Fitting a nanobody to a bacterial oxidoreductase

A protein surface that mixes charged side chains, exposed loop backbone and greasy patches poses an awkward chemical problem. A binder has to cover the nonpolar parts while compensating every polar group that it pulls out of water. The site studied here, on a bacterial oxidoreductase molybdopterin-binding domain-containing protein, was such a surface.

Target sequence: MKEIISPINFREDRLPPGQHWVDKLIVLDIAGPPPVDLSRYRFRIFGEVEEPAVLLWDDILDLEKVKLTADFHCVTRWSAKDVQWEGFHVNEIKKLVKINHDVKAVMIHSLDGYTTNIPIEYFFDEDVIFAYKLFGKPLPADHGFPLRLVVPKLYAWKSAKFVSGVEFLKEDIPGFWEQRGYHMRGEPWKEERYS

Starting nanobody sequence: ELQLVESGGGLVQAGGSLTVSCAASGDLSNINGMGWSRQAPGKERELVAEIFKGGFLHYADTVKGRFTISRDNAKNTLYLQMNSLKPEDTAMYYCAALKVENGYGAYIHWGQGTQVTVSG

Predicted starting complex, target first:
């Protein structure tokens, strides 16, 4: 199994400005965990791609597995060290669909109606994965069961819980929190909390 | 099929108050949140206020401190109390509900809207 340690863990300024280390992962979401029936689960890859794809849960589990260790930084000023995730790397999507040349961003879609936008260069990065395990165990409902995007370089609202799909976009358009005054990018070391 | 019907719009003088209501009926299952958006002529629809399952509230900066969203679960009615109204608040006000389908995702149901006009 390939192992990745996020490069953010080796920054000299490892703790971003205005953050405090905590020893547990804090739970935030817009409506609490949605009910999930894995036999009905669909992971959709669509938008600016030549042929959209849909993966069933068993298809997700058949993708090449990766383990990620990364700090986790929340816009509400808490940070957790060395959070351990297991799932598949975002580059598996490039094996499944042909992404149009002029794509600028993705919109991440979630089962609870949550969305977030991510610039394409922050999405296709060495340390970005879709995770279905946390610390060696299946994701708890509070932490994103069945599937969570993990984007260590951005604030935690970009690490969307309950993922149901990835939409490829010609233009970076705002998702849920970004429409509500949060920064379009959310980089912790630049303190990009609000727009 | 979910239905959302707004009421309570009208003409009000600047500095005045108005409450708009949204009655929800039909299929009320799997609603994760409800809210108000508004659209002035020639402008894009903008989010005003929302309330989510579990009590999370959000207000646009332009209305914060002046508007209050609330929900009466017994009546299945969403309210927006608008105080200290300004001419800039003139718009069609739409009720919206975030409907979730297990394993398939979510979509927004919209009402038909109620007109609020602030003069002076």
């Amino acid at each position: 199994m390939k192992e990745i340690i996020s490069p953010i863990n080796f920054r000299e300024d490892r703790l971003p400005p205005g953050q405090h280390w905590v020893d547990k992962l804090i739970v935030l979401d817009i409506a609490g965990p949605p009910p999930v029936d894995l036999s009905r689960y669909r992971f959709r890859i669509f938008g600016e791609v030549e042929e959209p794809a849909v993966l069933l849960w068993d298809d997700i589990l058949d993708l090449e597995k990766v383990k990620l260790t990364a700090d986790f930084h929340c816009v509400t000023r808490w940070s957790a060290k060395d959070v351990q995730w297991e799932g598949f790397h975002v580059n598996e999507i490039k094996k499944l669909v042909k992404i149009n040349h002029d794509v600028k961003a993705v919109m991440i879609h979630s089962l609870d109606g949550y969305t977030t936008n991510i610039p394409i260069e922050y999405f296709f990065d060495e340390d970005v994965i879709f995770a279905y395990k946390l610390f060696g165990k299946p994701l708890p409902a509070d932490h994103g069961f069945p599937l969570r995007l993990v984007v260590p370089k951005l604030y935690a609202w970009k690490s969307a819980k309950f993922v149901s799909g990835v939409e490829f976009l010609k233009e970076d358009i705002p998702g849920f929190w970004e429409q509500r005054g949060y920064h379009m990018r959310g980089e912790p070391w630049k303190e990009e909390r609000y727009s | 099929e979910l239905q959302l019907v707004e009421s309570g719009g009208g003409l009000v003088q600047a500095g005045g108050s108005l409450t708009v209501s949204c009655a929800a009926s039909g299929d009320l299952s799997n609603i994760n949140g409800m809210g108000w958006s508004r659209q002035a002529p020639g402008k894009e629809r903008e989010l005003v206020a929302e309330i989510f399952k579990g009590g999370f509230l959000h207000y646009a900066d332009t209305v914060k401190g002046r508007f209050t969203i609330s929900r009466d679960n017994a009546k299945n009615t969403l309210y927006l109390q608008m105080n200290s109204l300004k001419p800039e608040d003139t718009a069609m006000y739409y009720c919206a509900a975030l409907k979730v389908e297990n394993g398939y995702g979510a979509y927004i149901h919209w009402g038909q809207g109620t007109q609020v006009t602030v003069s002076g």

All structures were computed, and each outcome came from comparing modelled interfaces, with nothing measured. Residues were numbered sequentially along each chain, not by an antibody scheme. Each candidate was made from, and judged against, the best design so far, called the incumbent.

In the starting model, the nanobody's CDR2 lay across target Ile30, Ala31, Phe176, Trp177 and Arg180. Its CDR1 reached target Ala31 and Asp112, while CDR3 met target Arg40, Asp112 and Gly113.

The first candidate, Val100→Trp + Gly103→Trp, decreased predicted affinity. In CDR3, Val100 had rested against target Asp112, and Gly103 had grazed target Leu111 and the stretch around Arg40. The variant could not be placed reliably, so crowding by the large indole rings was only a possible cause.

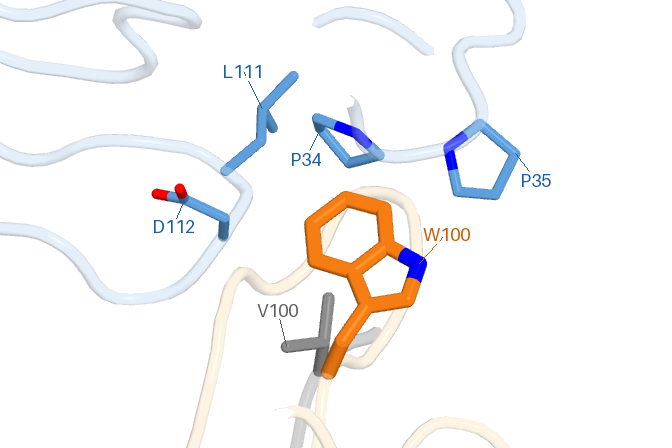
Val100→Trp near target Pro34, Pro35, Leu111 and Asp112, with the old side chain gray, the new one orange and target residues blue. Each close-up shows one of several predicted models, with close polar atoms joined by dashes; the text goes by what most predictions agree on, which may be fewer bonds.

Phe52→Trp + Val100→Ile was disfavored by the calculation. Binder Phe52 had lain against target Ile30 and Phe176, a natural setting for a nonpolar ring. Both swaps added hydrophobic bulk, but no trustworthy pose emerged to show which was at fault.

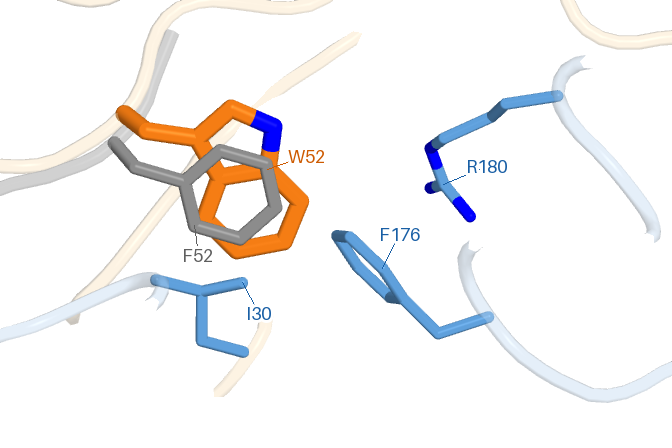
Phe52→Trp beside target Ile30, Phe176 and Arg180.

With Asn32→Arg + Ile108→Tyr, predicted affinity increased. In CDR1, Asn32 had touched target Ala31 and hydrogen-bonded to the backbone of Asp112. Arginine kept the Ala31 contact, hydrogen-bonded to the backbone of target Gly32, and lay against Asp112 in a salt bridge. Binder position 108 made no steady contact before or after, so the new charge pair was the likelier explanation, although neither swap was tested alone. Both entered the incumbent.

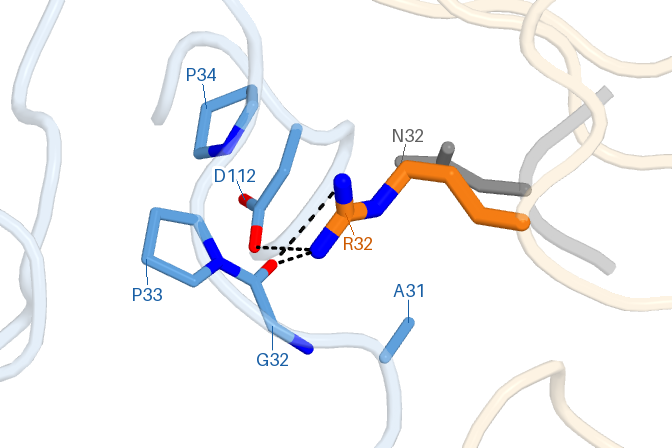
Asn32→Arg with target Ala31, Gly32 and Asp112.

Glu50→Asp + Lys53→Ile + Ala106→Ile + Tyr108→Leu was predicted to destabilize the complex severely. Binder Glu50 had formed a salt bridge with target Arg180, while Lys53 had touched target Ala31 and Ala106 target Asp112. A shorter acid might have fallen short of the arginine, and isoleucine might have crowded Asp112, but the model was too uncertain to tell.

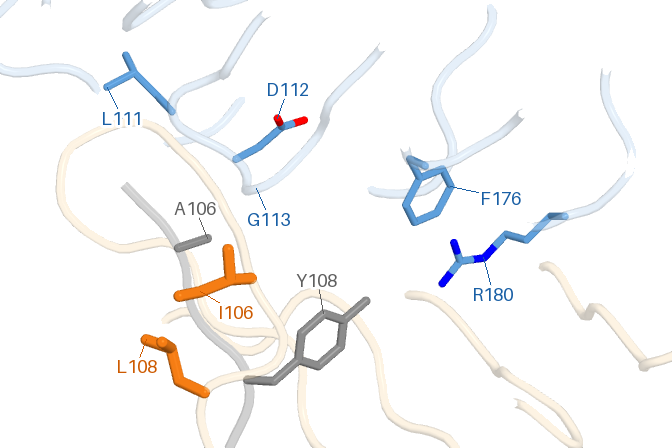
Ala106→Ile and Tyr108→Leu laid onto the earlier pose, with target Asp112, Phe176 and Arg180.

The calculation strongly disfavored Asn30→Met + His58→Glu + Tyr104→Phe + Ala106→Tyr. Binder His58 had leaned on target Arg180, and binder Tyr104 had hydrogen-bonded to target Arg40. The swaps removed the histidine ring and the tyrosine hydroxyl and added bulk near target Asp112. Without a dependable pose, their effects could not be traced.

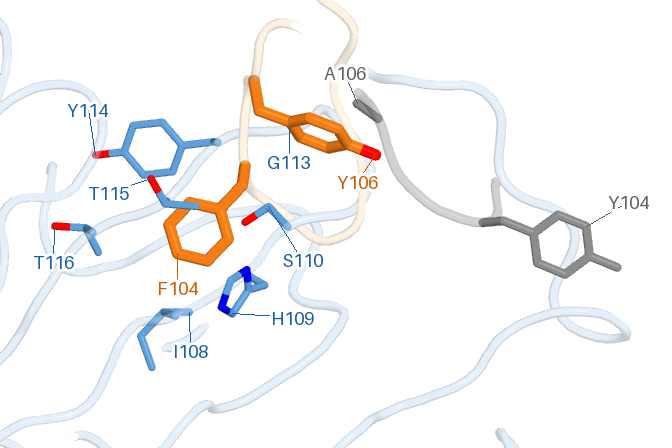
Tyr104→Phe and Ala106→Tyr laid onto the earlier pose, with target residues including Ser110, Gly113 and Tyr114.

On its own, Phe52→Leu was predicted to diminish binding. Leucine still reached target Ile30 but no longer Phe176, suggesting that the ring had been better shaped to span them. Elsewhere, binder Arg32 lost its salt bridge and packing with target Asp112. New hydrogen bonds to the target backbone at Ala31 and Arg42 apparently did not compensate.

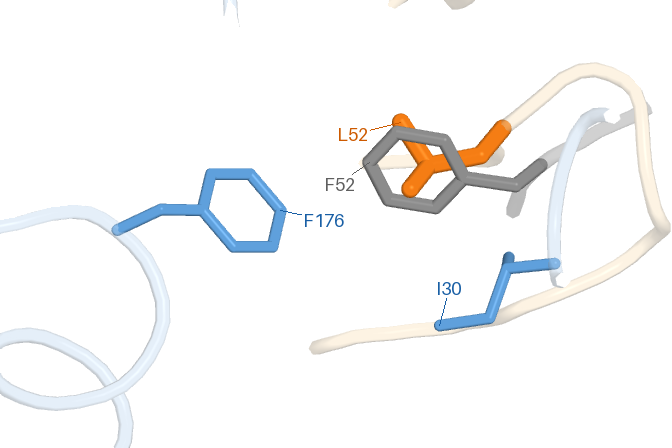
Phe52→Leu with target Ile30 and Phe176.

Gly54→Asp sharply decreased predicted affinity. This CDR2 glycine had made a backbone-to-backbone hydrogen bond with target Ile30, and the variant had no reliable placement. Repulsion from nearby target Asp29, or the cost of stripping water from a carboxylate, offered plausible reasons.

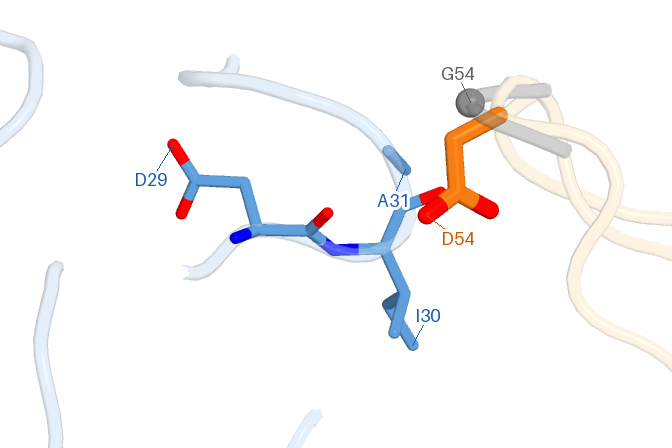
Gly54→Asp near target Asp29, Ile30 and Ala31.

Next came Phe52→Leu + Val100→Ile + Gly103→Thr + Tyr108→Asn, which was predicted to diminish binding greatly. It repeated the unfavorable leucine and enlarged CDR3 residues that had sat by target Asp112, Pro35 and Leu111. Its pose was too doubtful to explain the larger loss.

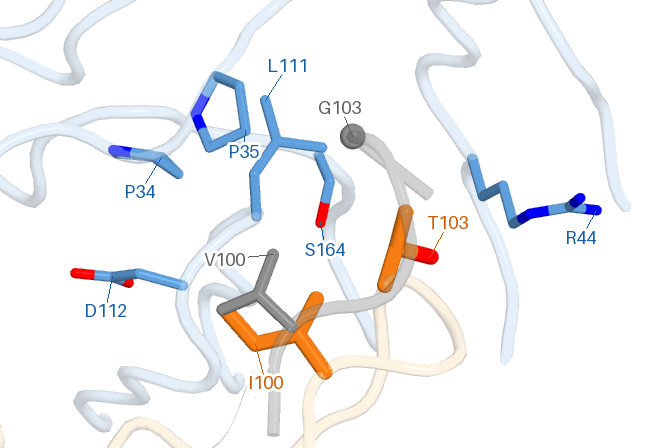
Val100→Ile and Gly103→Thr near target Pro34, Pro35, Leu111 and Asp112.

Gly54→Tyr was predicted to boost binding greatly. The backbone hydrogen bond with target Ile30 survived, and the new side chain lay along target Asp29, Ile30, Ala31 and Gly32. The position evidently had room for a side chain, and a broad, uncharged ring probably covered this loop without the penalty that aspartate paid. The swap was carried forward.

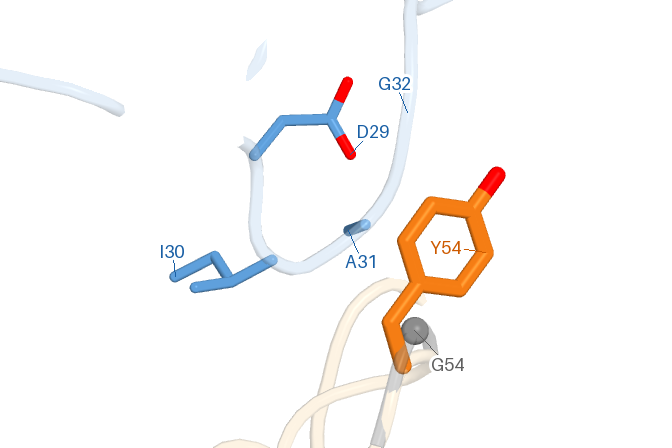
Gly54→Tyr alongside target Asp29 through Gly32.

Leu28→Ile + Gly33→Leu + His58→Phe + Val100→Leu was predicted to stabilize the complex. In CDR1, Leu33 reached target Phe176, where glycine had made no steady contact, while Ile28 stayed out of the interface. Binder Phe58 took over histidine's place against target Arg180, and Leu100 extended to target Pro34 while keeping Asp112.

Unchanged binder residues gained too: Leu47 met target Arg180, Tyr108 hydrogen-bonded to it, and Phe52 reached target Trp177. Fuller nonpolar packing seemed a reasonable explanation, though no single swap could be credited. All four joined the incumbent.

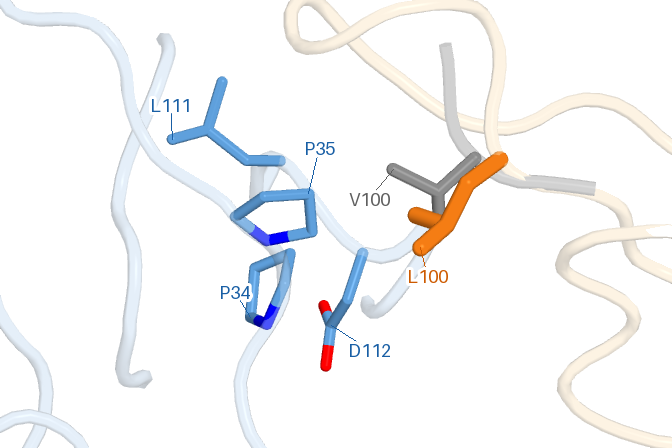
Val100→Leu with target Pro34, Pro35, Leu111 and Asp112.

For Tyr54→Gly + Phe58→Asn + Asn102→Tyr + Tyr107→Glu, predicted affinity decreased steeply. Stripped of their rings, binder positions 54 and 58 only brushed target Ile30 and Arg180, respectively, and the CDR3 swaps added no contact. The losses spread to binder Phe52, Lys53 and Tyr108, as though the rings had helped seat the rest of the interface.

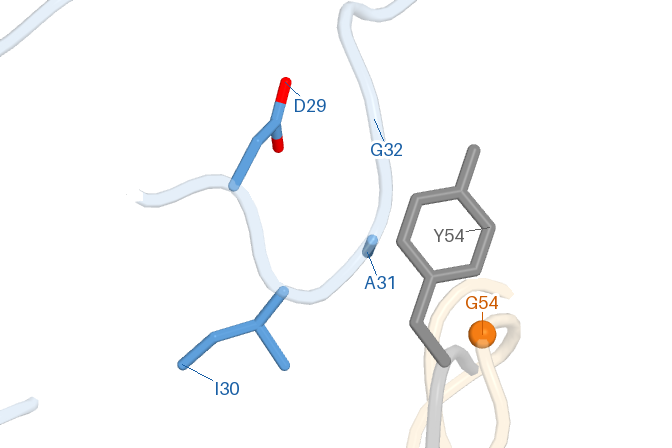
Tyr54→Gly beside target Asp29 through Gly32.

Phe58→Glu + Ala106→Arg was heavily disfavored by the calculation. On paper the charges looked complementary, since binder Phe58 had faced target Arg180 and Ala106 target Asp112. In the model, however, the nanobody adopted a different pose, with Glu58 against target Val54 and Arg106 lacking a steady partner. Placing opposite charges near each other did not guarantee a salt bridge.

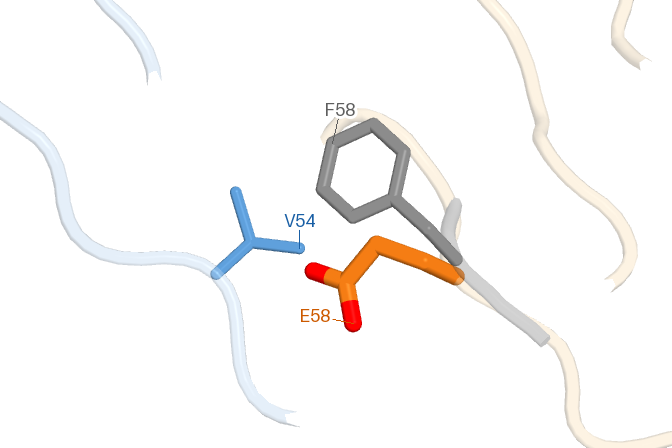
Phe58→Glu near target Val54, with the old binder laid onto the new pose.

The candidate Tyr54→Asn + Phe58→His + Leu100→Val + Tyr108→Arg was predicted to destabilize the complex greatly. Binder Asn54 hydrogen-bonded to the target backbone at Asp29 and Ile30 but covered less of the loop. His58 still touched target Arg180, whereas Val100 fell short of target Pro34. Binder Arg108 replaced a hydrogen bond to Arg180 with a nearby positive charge, which probably added repulsion to the lost packing.

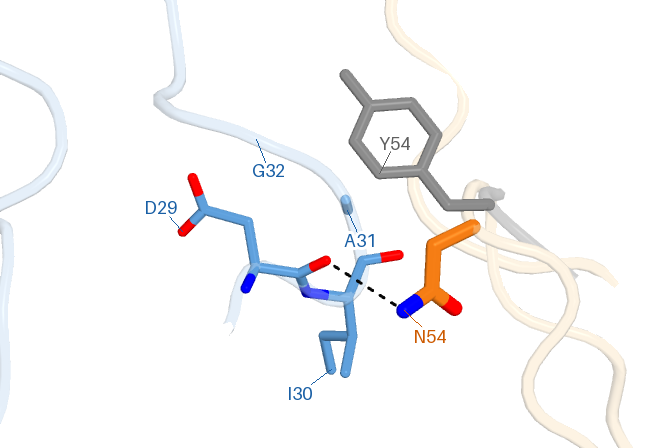
Tyr54→Asn with target Asp29 through Gly32.

Tyr54→Ile + Tyr104→Asp decreased predicted affinity. Binder Ile54 touched only target Ile30 and lacked the backbone hydrogen bond, hinting that hydrophobicity alone could not replace the flat ring. Binder Tyr104 had skimmed target Arg40 and Leu111, and aspartate found no steady partner. Binder Phe56 also slipped off target Ile30, and Leu100 off target Asp112.

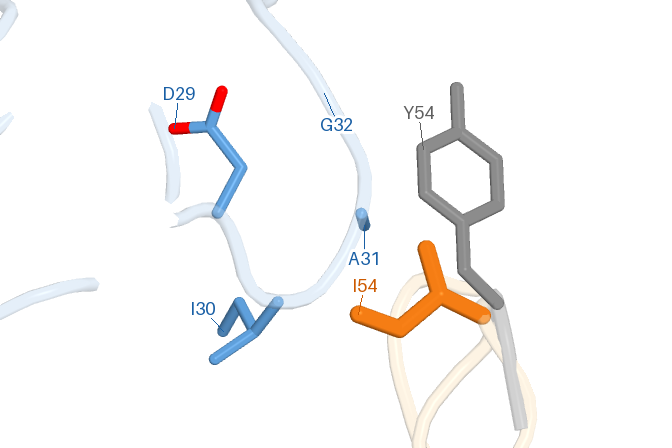
Tyr54→Ile next to target Asp29 through Gly32.

Asn102→Tyr + Ala106→Tyr was predicted to diminish binding severely. Binder position 102 gave up its faint contact with target Arg40. Tyr106 reached target Leu111 as well as Asp112, but binder Leu100 lost its hold on target Pro34 and Asp112. The larger residue may have won its contact by displacing a useful neighbor.

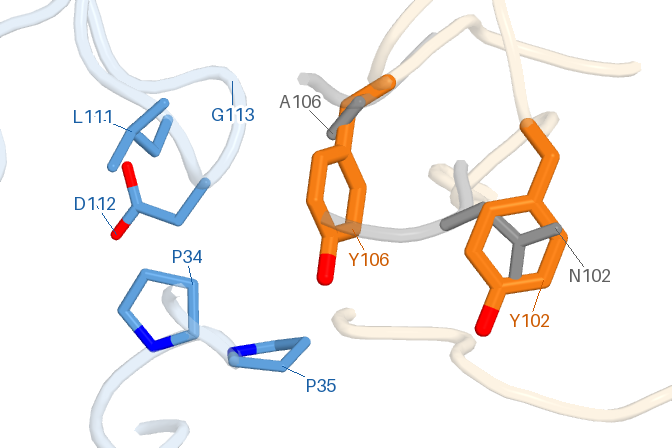
Ala106→Tyr and Asn102→Tyr with target Pro34, Leu111 and Asp112.

The lone reversion Tyr54→Gly was disfavored by the calculation. Broad coverage of the target loop shrank to a glancing touch on Ile30. Binder Phe52 also left target Trp177, and Tyr108 lost its hydrogen bond to target Arg180. Because nothing else was swapped, this supported the idea that Tyr54 steadied contacts beyond its own.

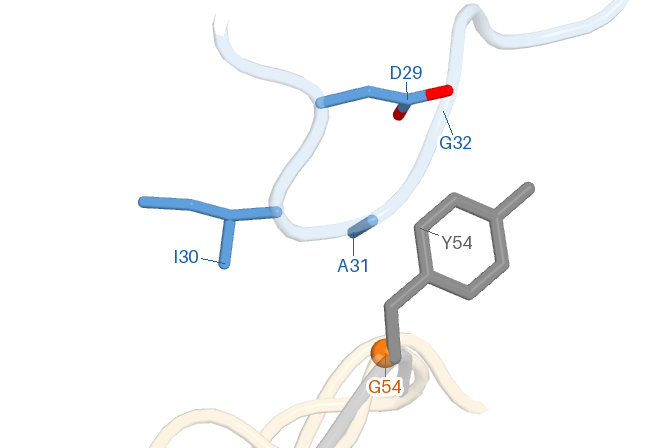
Tyr54→Gly with target Asp29, Ile30, Ala31 and Gly32.

A large decrease in predicted affinity followed Tyr54→Asn + Phe58→Ile + Leu98→Tyr + Asn102→Asp. Binder Asn54 kept the backbone hydrogen bond but rested only on target Ile30. Ile58 met target Trp177 instead of Arg180, which also lost its contact with binder Leu47, and Asp102 had no steady partner. A hydrogen bond from binder Tyr98 to the backbone of target Gly113, and packing of Tyr104 against target Leu111, seemingly could not offset these losses.

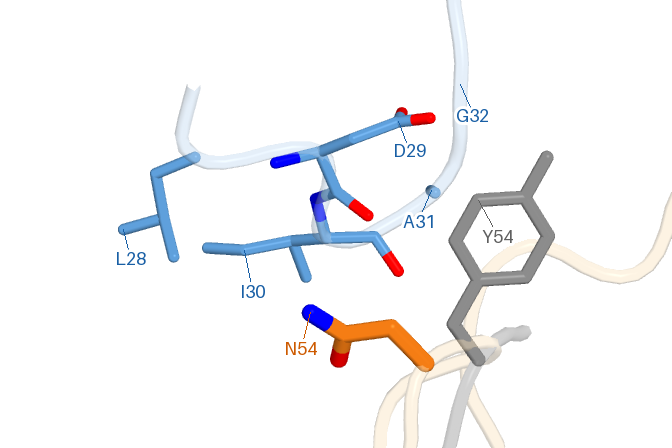
Tyr54→Asn near target Leu28 through Gly32.

Leu33→Tyr + Tyr108→Arg was strongly disfavored by the calculation. Binder Tyr33 still touched target Phe176, but Arg108 again brought a like charge close to target Arg180. Binder Phe52 parted from target Trp177, and Tyr54 from target Asp29. Repulsion was a likely contributor, although the extra bulk at position 33 could not be ruled out.

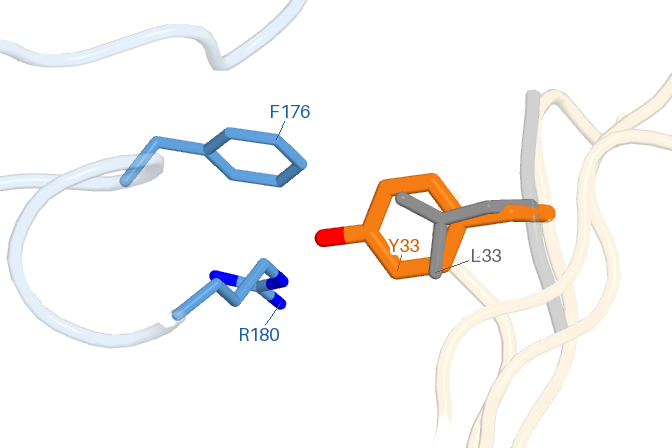
Leu33→Tyr with target Phe176 and Arg180.

The best design overall therefore carried Leu28→Ile + Asn32→Arg + Gly33→Leu + Gly54→Tyr + His58→Phe + Val100→Leu + Ile108→Tyr. Its interface was modelled with confidence, and its predicted affinity was far above that of the starting nanobody.

Final sequence: ELQLVESGGGLVQAGGSLTVSCAASGDISNIRLMGWSRQAPGKERELVAEIFKYGFLFYADTVKGRFTISRDNAKNTLYLQMNSLKPEDTAMYYCAALKLENGYGAYYHWGQGTQVTVSG

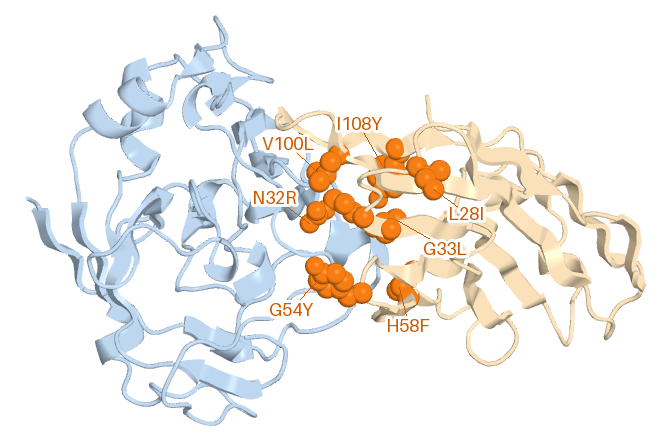
The whole final complex, with the target pale blue, the binder pale orange and side chains that differ from the start shown as orange spheres.

The predictions favored a binder that covered the target loop from Asp29 to Gly32 while also engaging Asp112 and the helical patch of Phe176, Trp177 and Arg180. The clearest evidence, from single swaps, was for tyrosine at binder position 54, lying along the loop with its backbone bonded to target Ile30, and for phenylalanine at 52, spanning target Ile30 and the aromatic patch.

Grouped swaps and modelled contacts supported the rest less directly. Around target Asp112, the favored binder offered arginine at 32 for a salt bridge, leucine at 100 and a small alanine at 106. It set leucine at 33 against target Phe176, and surrounded target Arg180 with Leu47, the acid of Glu50, the ring of Phe58 and a hydrogen bond from Tyr108. The calculation disfavored candidates that put an acid at binder position 54 or 58, removed the ring at 52, 54 or 58, enlarged position 106, or placed a positive charge at 108.